Nanobody variants against a Streptomyces serine/threonine protein kinase

The target was a serine/threonine protein kinase from Streptomyces, possibly a single domain of it: MGPDPVAVWRDDVEPGLKEESGDYRRIGDIRATTYQGREAADMEWLADVNGTRLRTFGRGFLIGEGRSFSLRWATPAQDWNDAANQEALDTFLSTFRQASD

The starting nanobody, numbered sequentially along the chain, was: DVQLVESGGGLVQPGGSLRLSCAASGFTFSDEAMGWFRQAPGKEREFIGAISGPMLAQFYADSEQGRFTISRDNSKNTLYLQMNSLRPEDTAVYYCAKDEEGGVGVVSLDDFDYWGQGTLVTVSS

Backbone model:
Amino acid sequence: MGPDPVAVWRDDVEPGLKEESGDYRRIGDIRATTYQGREAADMEWLADVNGTRLRTFGRGFLIGEGRSFSLRWATPAQDWNDAANQEALDTFLSTFRQASD
Amino acid sequence: DVQLVESGGGLVQPGGSLRLSCAASGFTFSDEAMGWFRQAPGKEREFIGAISGPMLAQFYADSEQGRFTISRDNSKNTLYLQMNSLRPEDTAVYYCAKDEEGGVGVVSLDDFDYWGQGTLVTVSS
Repeated sequence: MGPDPVAVWRDDVEPGLKEESGDYRRIGDIRATTYQGREAADMEWLADVNGTRLRTFGRGFLIGEGRSFSLRWATPAQDWNDAANQEALDTFLSTFRQASD
Repeated sequence: DVQLVESGGGLVQPGGSLRLSCAASGFTFSDEAMGWFRQAPGKEREFIGAISGPMLAQFYADSEQGRFTISRDNSKNTLYLQMNSLRPEDTAVYYCAKDEEGGVGVVSLDDFDYWGQGTLVTVSS
């Protein structure tokens, strides 16, 4: 797998999500972006998890040497547009820090 | 007392699947960030992924994307790691871990301070 975050979502991650999740549906396109100065890509999807319809936002980003990480934020789909949920997601994305190994 | 007990390890052929369990006690399970790590012989401990306690935030290392999935069942105080398409390189002792402070909106790998004994996964033909 090359160092293309869009391809990581499409080719490496989404197939597993389809296998493991009930009634999986991607929302829109996988979108290239930048995260903390790194190449990144976002994907959103709906899936049934333990009897709950969740909407998930995922951001994968490159960390060098052909490697990437992903962050995910999932809430019940009916709560997705609540201001409190959107603010919490923004806080999660803005405060995440990788530990130094 | 915090206790984390991993189970479900064993010998599996390449291409196979395993589901690891981490039974947790001694704390309010649903409030805590929890994660999975592994350590292969002769290597440093490697982060697999984590799930946040009070929110459904998750973080995964790239090498496990699409093959490994973390989930939790708060009614059973159990963390799970579903591993599919296993390869010989996945041979390791797998540990679950608990973050001391259960951060909201922040996941730091250095904050995991309670560890289970581990369960051995061997992937070999």

All structures and binding outcomes here are computed predictions, with no measurements behind them.

The first mutant was G105->Y in the binder's CDR3, where glycine only grazed target F96. Predicted affinity increased, and this became the incumbent, the design to build on and beat. The tyrosine lay against target F92, probably covering hydrophobic surface beyond glycine's reach. That apparently outweighed the loss of hydrogen bonds from binder L56 and D62 to the backbone of target A74 and S68, respectively.

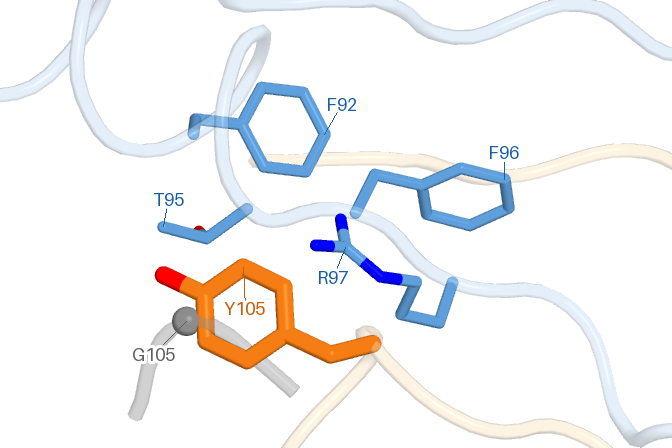
G105->Y is shown with the old residue in gray, the new one in orange, and target F92, T95, F96 and R97 in blue. Throughout, dashed lines are the polar contacts of just the one model drawn; some don't hold up in repeat predictions, and the text doesn't count them.

Q58->L changed a CDR2 glutamine that paired its backbone with target strand residue R72 and also rested against it. Predicted binding was far weaker. The leucine contacted target L71 and F96 instead, while binder F59 lost target F69 and binder D62 stopped packing against target S68. A greasy side chain may have drawn this segment out of its strand pairing.

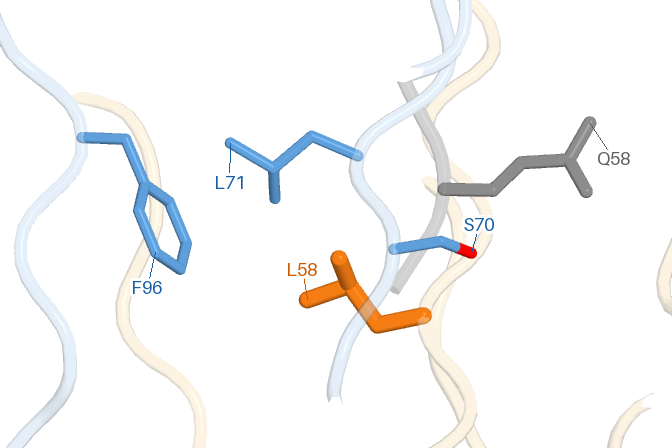
Q58->L is shown with target S70, L71 and F96.

L56->I/Y105->L altered a CDR2 leucine touching target L54 and A74, along with the tyrosine on target F92. The pair was inferior by the score. In a shifted pose, I56 made a backbone hydrogen bond to target A74 but lacked leucine's packing, L105 still reached target F92, and binder D62 no longer leaned on target S68. Either mutation could have been responsible.

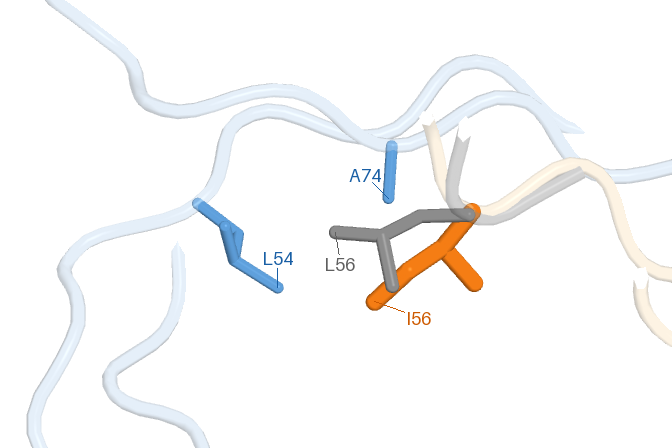
L56->I appears beside target L54 and A74.

E100->S/V107->D changed two CDR3 residues: the glutamate had no consistent target contact, and the valine just brushed target A99. This mutant was more likely to bind, by the model, and both mutations joined Y105 in the incumbent. Binder S100 made no lasting contact either, and D107 only skimmed the target's own S100. These contacts do not explain the gain.

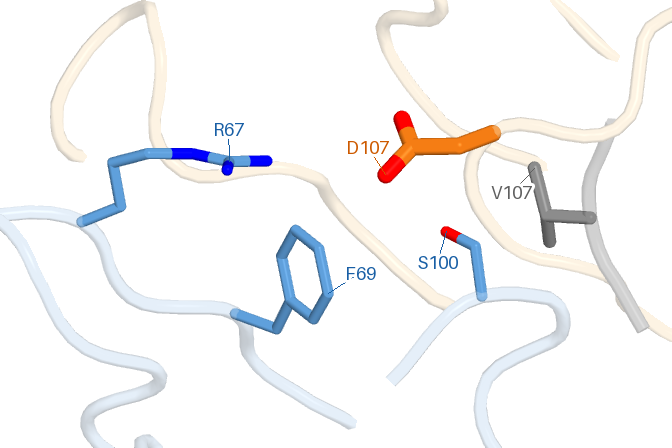
V107->D is shown with target R67, F69 and S100.

A57->T/F59->M replaced a CDR2 alanine nestled against target W73 and F92 and a phenylalanine lying on target F69, L71 and F96. Predicted affinity decreased. The binder took a different pose, with T57 touching target W73 and hydrogen bonding to target T75, and M59 moving to target W73 and F92. Losing the ring may have removed an anchor, although the two effects could not be separated.

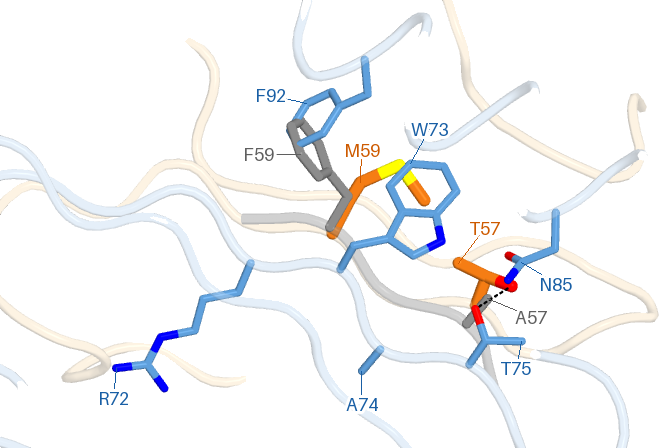
A57->T/F59->M is shown among target residues including W73, T75 and F92.

Y105->G restored the original glycine, at a position that held no stable target contact in the incumbent's model. Predicted binding became much weaker. Glycine made only glancing contact with target F96 and R97, and binder Q58 lost its packing against target R72. As with the first mutant, tyrosine was preferred, perhaps because it covers the nearby aromatic surface intermittently or makes CDR3 less flexible.

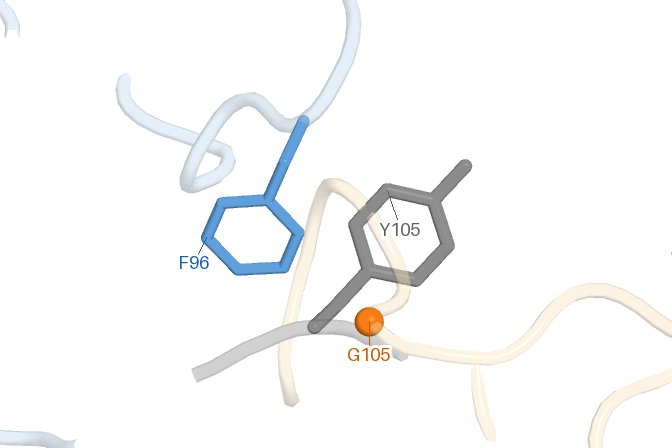
Y105->G appears next to target F96.

D107->T replaced the CDR3 aspartate that lightly touched target S100. The model rated this mutant less likely to bind. The pose shifted, T107 formed a backbone hydrogen bond with target R97, and binder Y105 reached target W73, but binder Q58 no longer rested on target R72. The new CDR3 contacts may have come at the expense of the CDR2 fit.

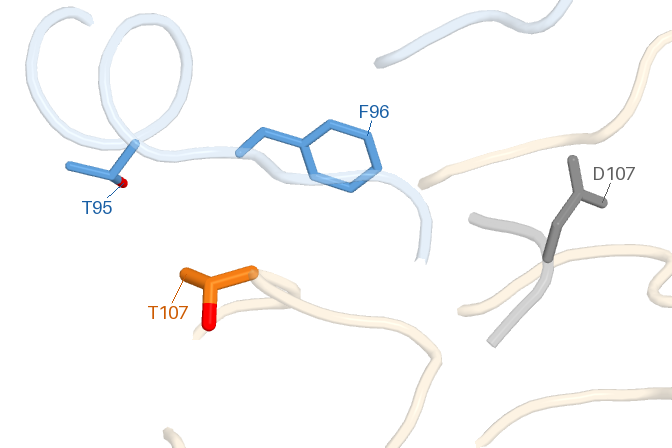
D107->T is shown with target T95 and F96.

L56->I was then made alone, with the incumbent's leucine only loosely touching target R72, W73 and A74. It was far inferior by the score. Yet I56 packed against target A74 and hydrogen bonded to its backbone, and binder D107 gained contact with target F69. The contacts do not account for the drop, though branching close to the backbone might suit this part of CDR2 poorly.

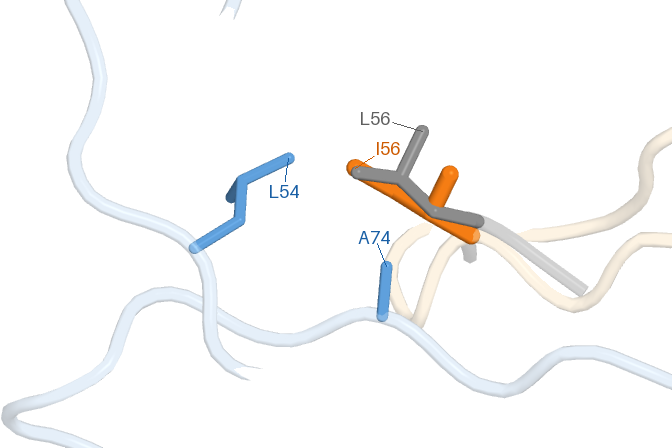
The single mutation L56->I is shown with target L54 and A74.

A57->S/Q58->E changed both the alanine on target W73 and F92 and the glutamine paired with target R72. Predicted affinity decreased sharply. No reliable pose emerged, so there were no new contacts to interpret. Glutamate beside arginine might suggest a salt bridge, but placing a hydroxyl and a charge near an aromatic surface could cost more in lost hydration than it returns.

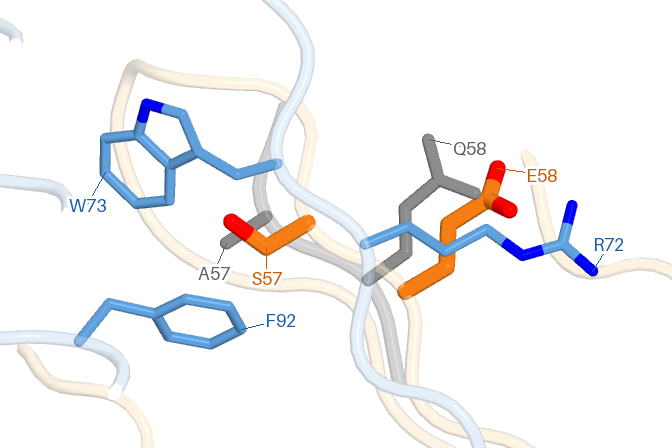
A57->S/Q58->E is shown with target R72, W73 and F92.

A57->E/Q58->Y put larger side chains at the same two positions, which faced target W73, F92 and R72. This mutant was much less likely to bind, by the model, and its placement was uncertain. A carboxylate against two aromatic rings is a plausible liability, but the tyrosine could also have contributed.

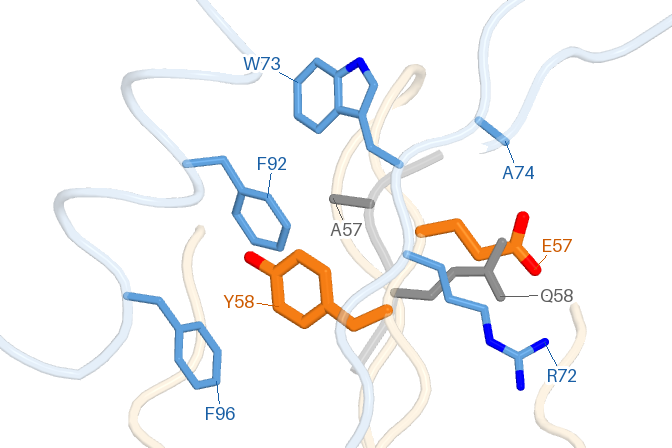
A57->E/Q58->Y appears with target R72, W73, A74, F92 and F96.

L56->A trimmed the leucine that skirted target R72, W73 and A74. Predicted binding weakened greatly. The pose shifted, with A56 settling against target W73 and A74 and bonding to the latter's backbone, while binder F47 and F59 picked up target F69 and F92, respectively. Added contacts again failed to track the outcome. Since isoleucine also lost, leucine's particular shape may support the loop.

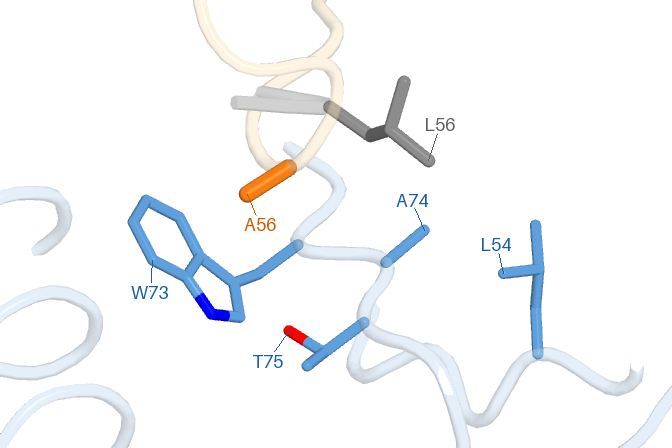
L56->A is shown with target L54, W73, A74 and T75.

Q58->K/V106->Q replaced the glutamine on target R72 and a CDR3 valine resting on target F69. By the score, the result was greatly inferior. The model could not settle on a pose. Repulsion between lysine and target R72 is one possible cause, and a polar group replacing a hydrophobic contact with target F69 is another.

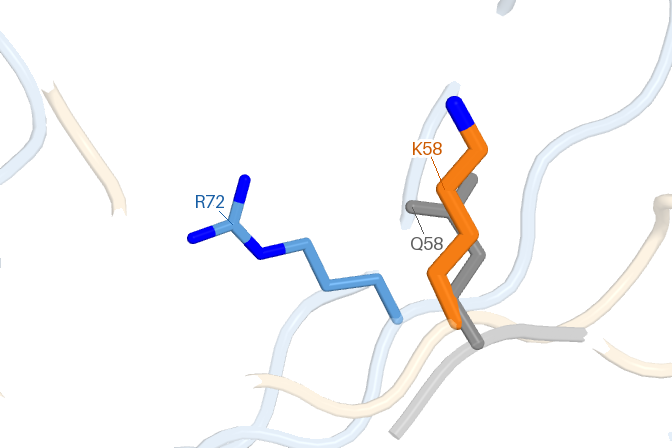
Q58->K appears beside target R72.

M55->L changed a CDR2 methionine with no persistent target contact in the incumbent. A large decrease in predicted affinity followed. Leucine did pack against target W73, so the contacts leave this unexplained; methionine's flexible, unbranched chain may be easier to accommodate.

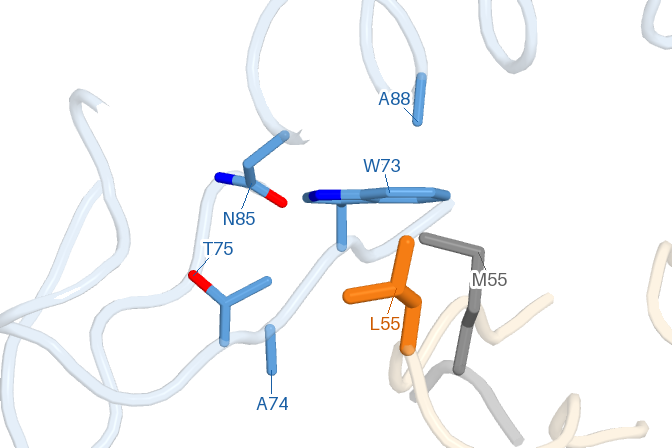
M55->L is shown with target W73, A74, T75, N85 and A88.

F59->Y added a hydroxyl to the ring lying on target F69, L71 and F96. Predicted binding was about the same, and the incumbent kept F59. In a shifted pose, tyrosine retained those partners and added target F92, while binder F47 and L109 met target F69 and binder Y105 met target W73. Keeping the aromatic ring probably preserved the packing that mattered.

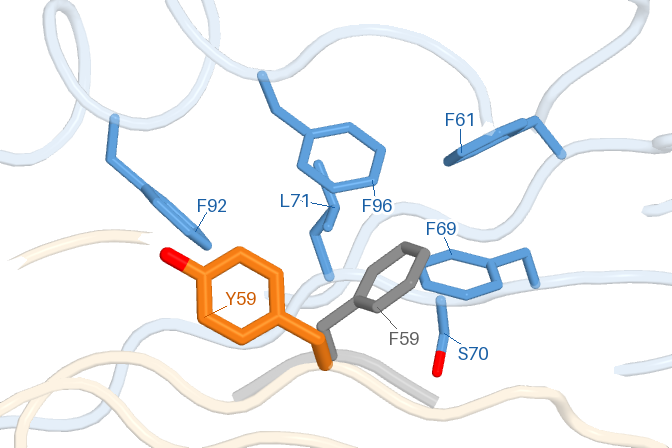
F59->Y is shown among target residues including F69, L71, F92 and F96.

A57->F put a large ring in place of the methyl group against target W73 and F92. The mutant was less likely to bind, by the model. Phenylalanine touched the same two residues, which suggests that its bulk brought crowding without any new partner.

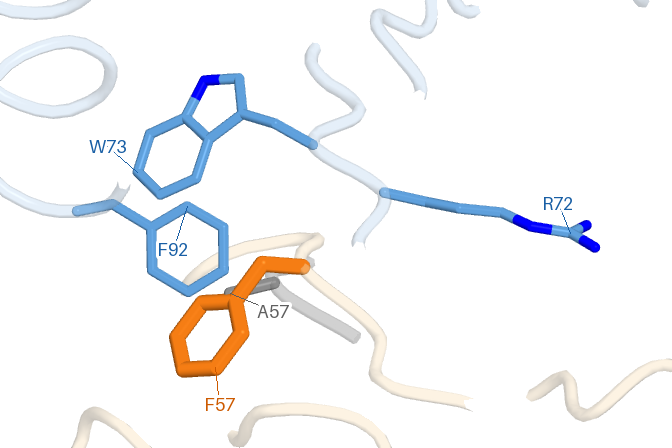
A57->F appears with target R72, W73 and F92.

A57->S, on its own, added just a hydroxyl to that alanine on target W73 and F92. Predicted affinity decreased steeply. Serine kept both neighbors, but the pose shifted, binder F59 gained target F92, and binder Q58 lost its packing on target R72. Burying a hydroxyl without a hydrogen bonding partner is a likely cost, and it may also have affected the earlier A57->S/Q58->E mutant.

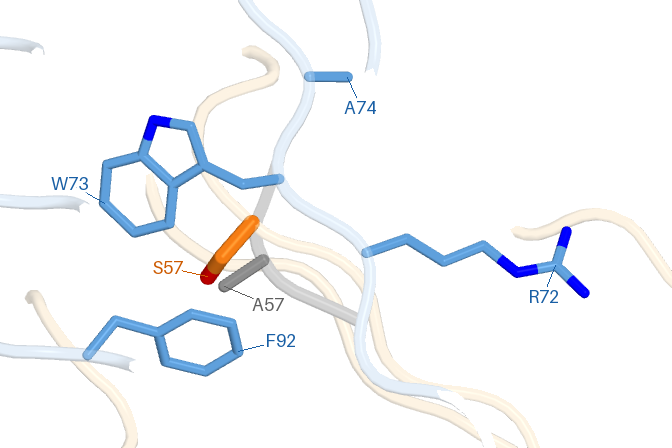
A57->S is shown with target R72, W73, A74 and F92.

A57->V/F59->L placed branched hydrophobic residues where alanine met target W73 and F92 and phenylalanine met target F69, L71 and F96. Predicted binding was weaker. Valine kept alanine's partners, but leucine fell short of target F96. Binder F47 gained target F69 and binder D62 gained target V8 and V13, while binder Q58 stopped packing on target R72. Extra bulk at 57, the missing ring at 59, or both may have hurt.

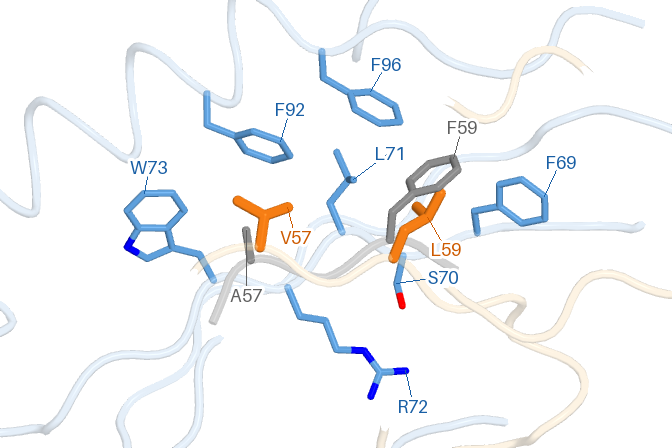
A57->V/F59->L is shown among target residues including F69, L71, W73, F92 and F96.

G53->S/G102->K replaced glycines in CDR2 and CDR3, neither in regular contact with the target. The mutant was superior by the score and became the incumbent. Neither new residue made a stable contact, but binder framework residue T69 gained a hydrogen bond to target R72. Replacing glycine may have steadied one or both loops, though neither mutation was tested alone.

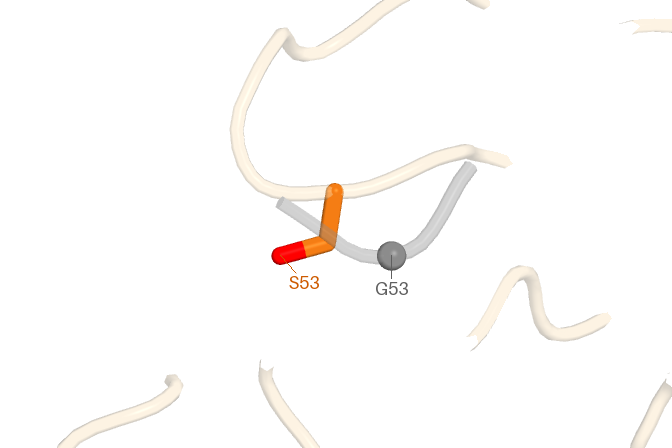
G53->S is shown with no target residue near enough to draw.

That mutant was the best overall. It carried G53->S/E100->S/G102->K/G105->Y/V107->D, had a confidently modelled interface, and showed far stronger predicted binding than the start. Its sequence was: DVQLVESGGGLVQPGGSLRLSCAASGFTFSDEAMGWFRQAPGKEREFIGAISSPMLAQFYADSEQGRFTISRDNSKNTLYLQMNSLRPEDTAVYYCAKDSEKGVYVDSLDDFDYWGQGTLVTVSS

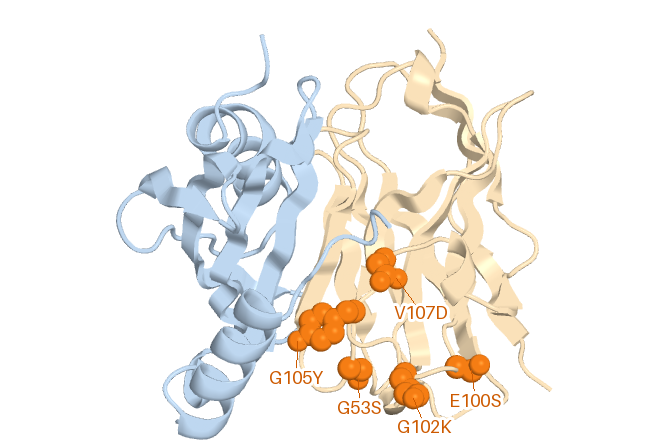
The whole final complex is shown with the target in pale blue, the binder in pale orange, and side chains that differ from the start as orange spheres.

Taken together, the predictions favored a binder that ran along the target's strand, with binder L56, Q58, Y60 and D62 pairing backbone to backbone with target A74, R72, S70 and S68. Beside that strand, they favored a small nonpolar alanine at binder 57 against target W73 and F92, and an aromatic ring at binder 59, phenylalanine or tyrosine, over target F69, L71 and F96. Binder M55, L56 and Q58 were preferred over every replacement tried. In CDR3, tyrosine was favored at 105 and ended up on target F92 and F96, while aspartate beat threonine at 107, near target A99. The framework supplied polar contacts, with binder R19 and S71 hydrogen bonding to target N50, binder T69 to target R72, and binder Q82 to target E20.

The predictions argued against polarity or bulk at binder 57, leucine at 58, glycine at 105, and even conservative swaps at 55 and 56. Charged residues at 58 and nonaromatic ones at 59 also fared poorly, though only in double mutants. Extra contacts alone were a poor guide, and every mutant that gave up the packing of binder Q58 against target R72 had weaker predicted binding.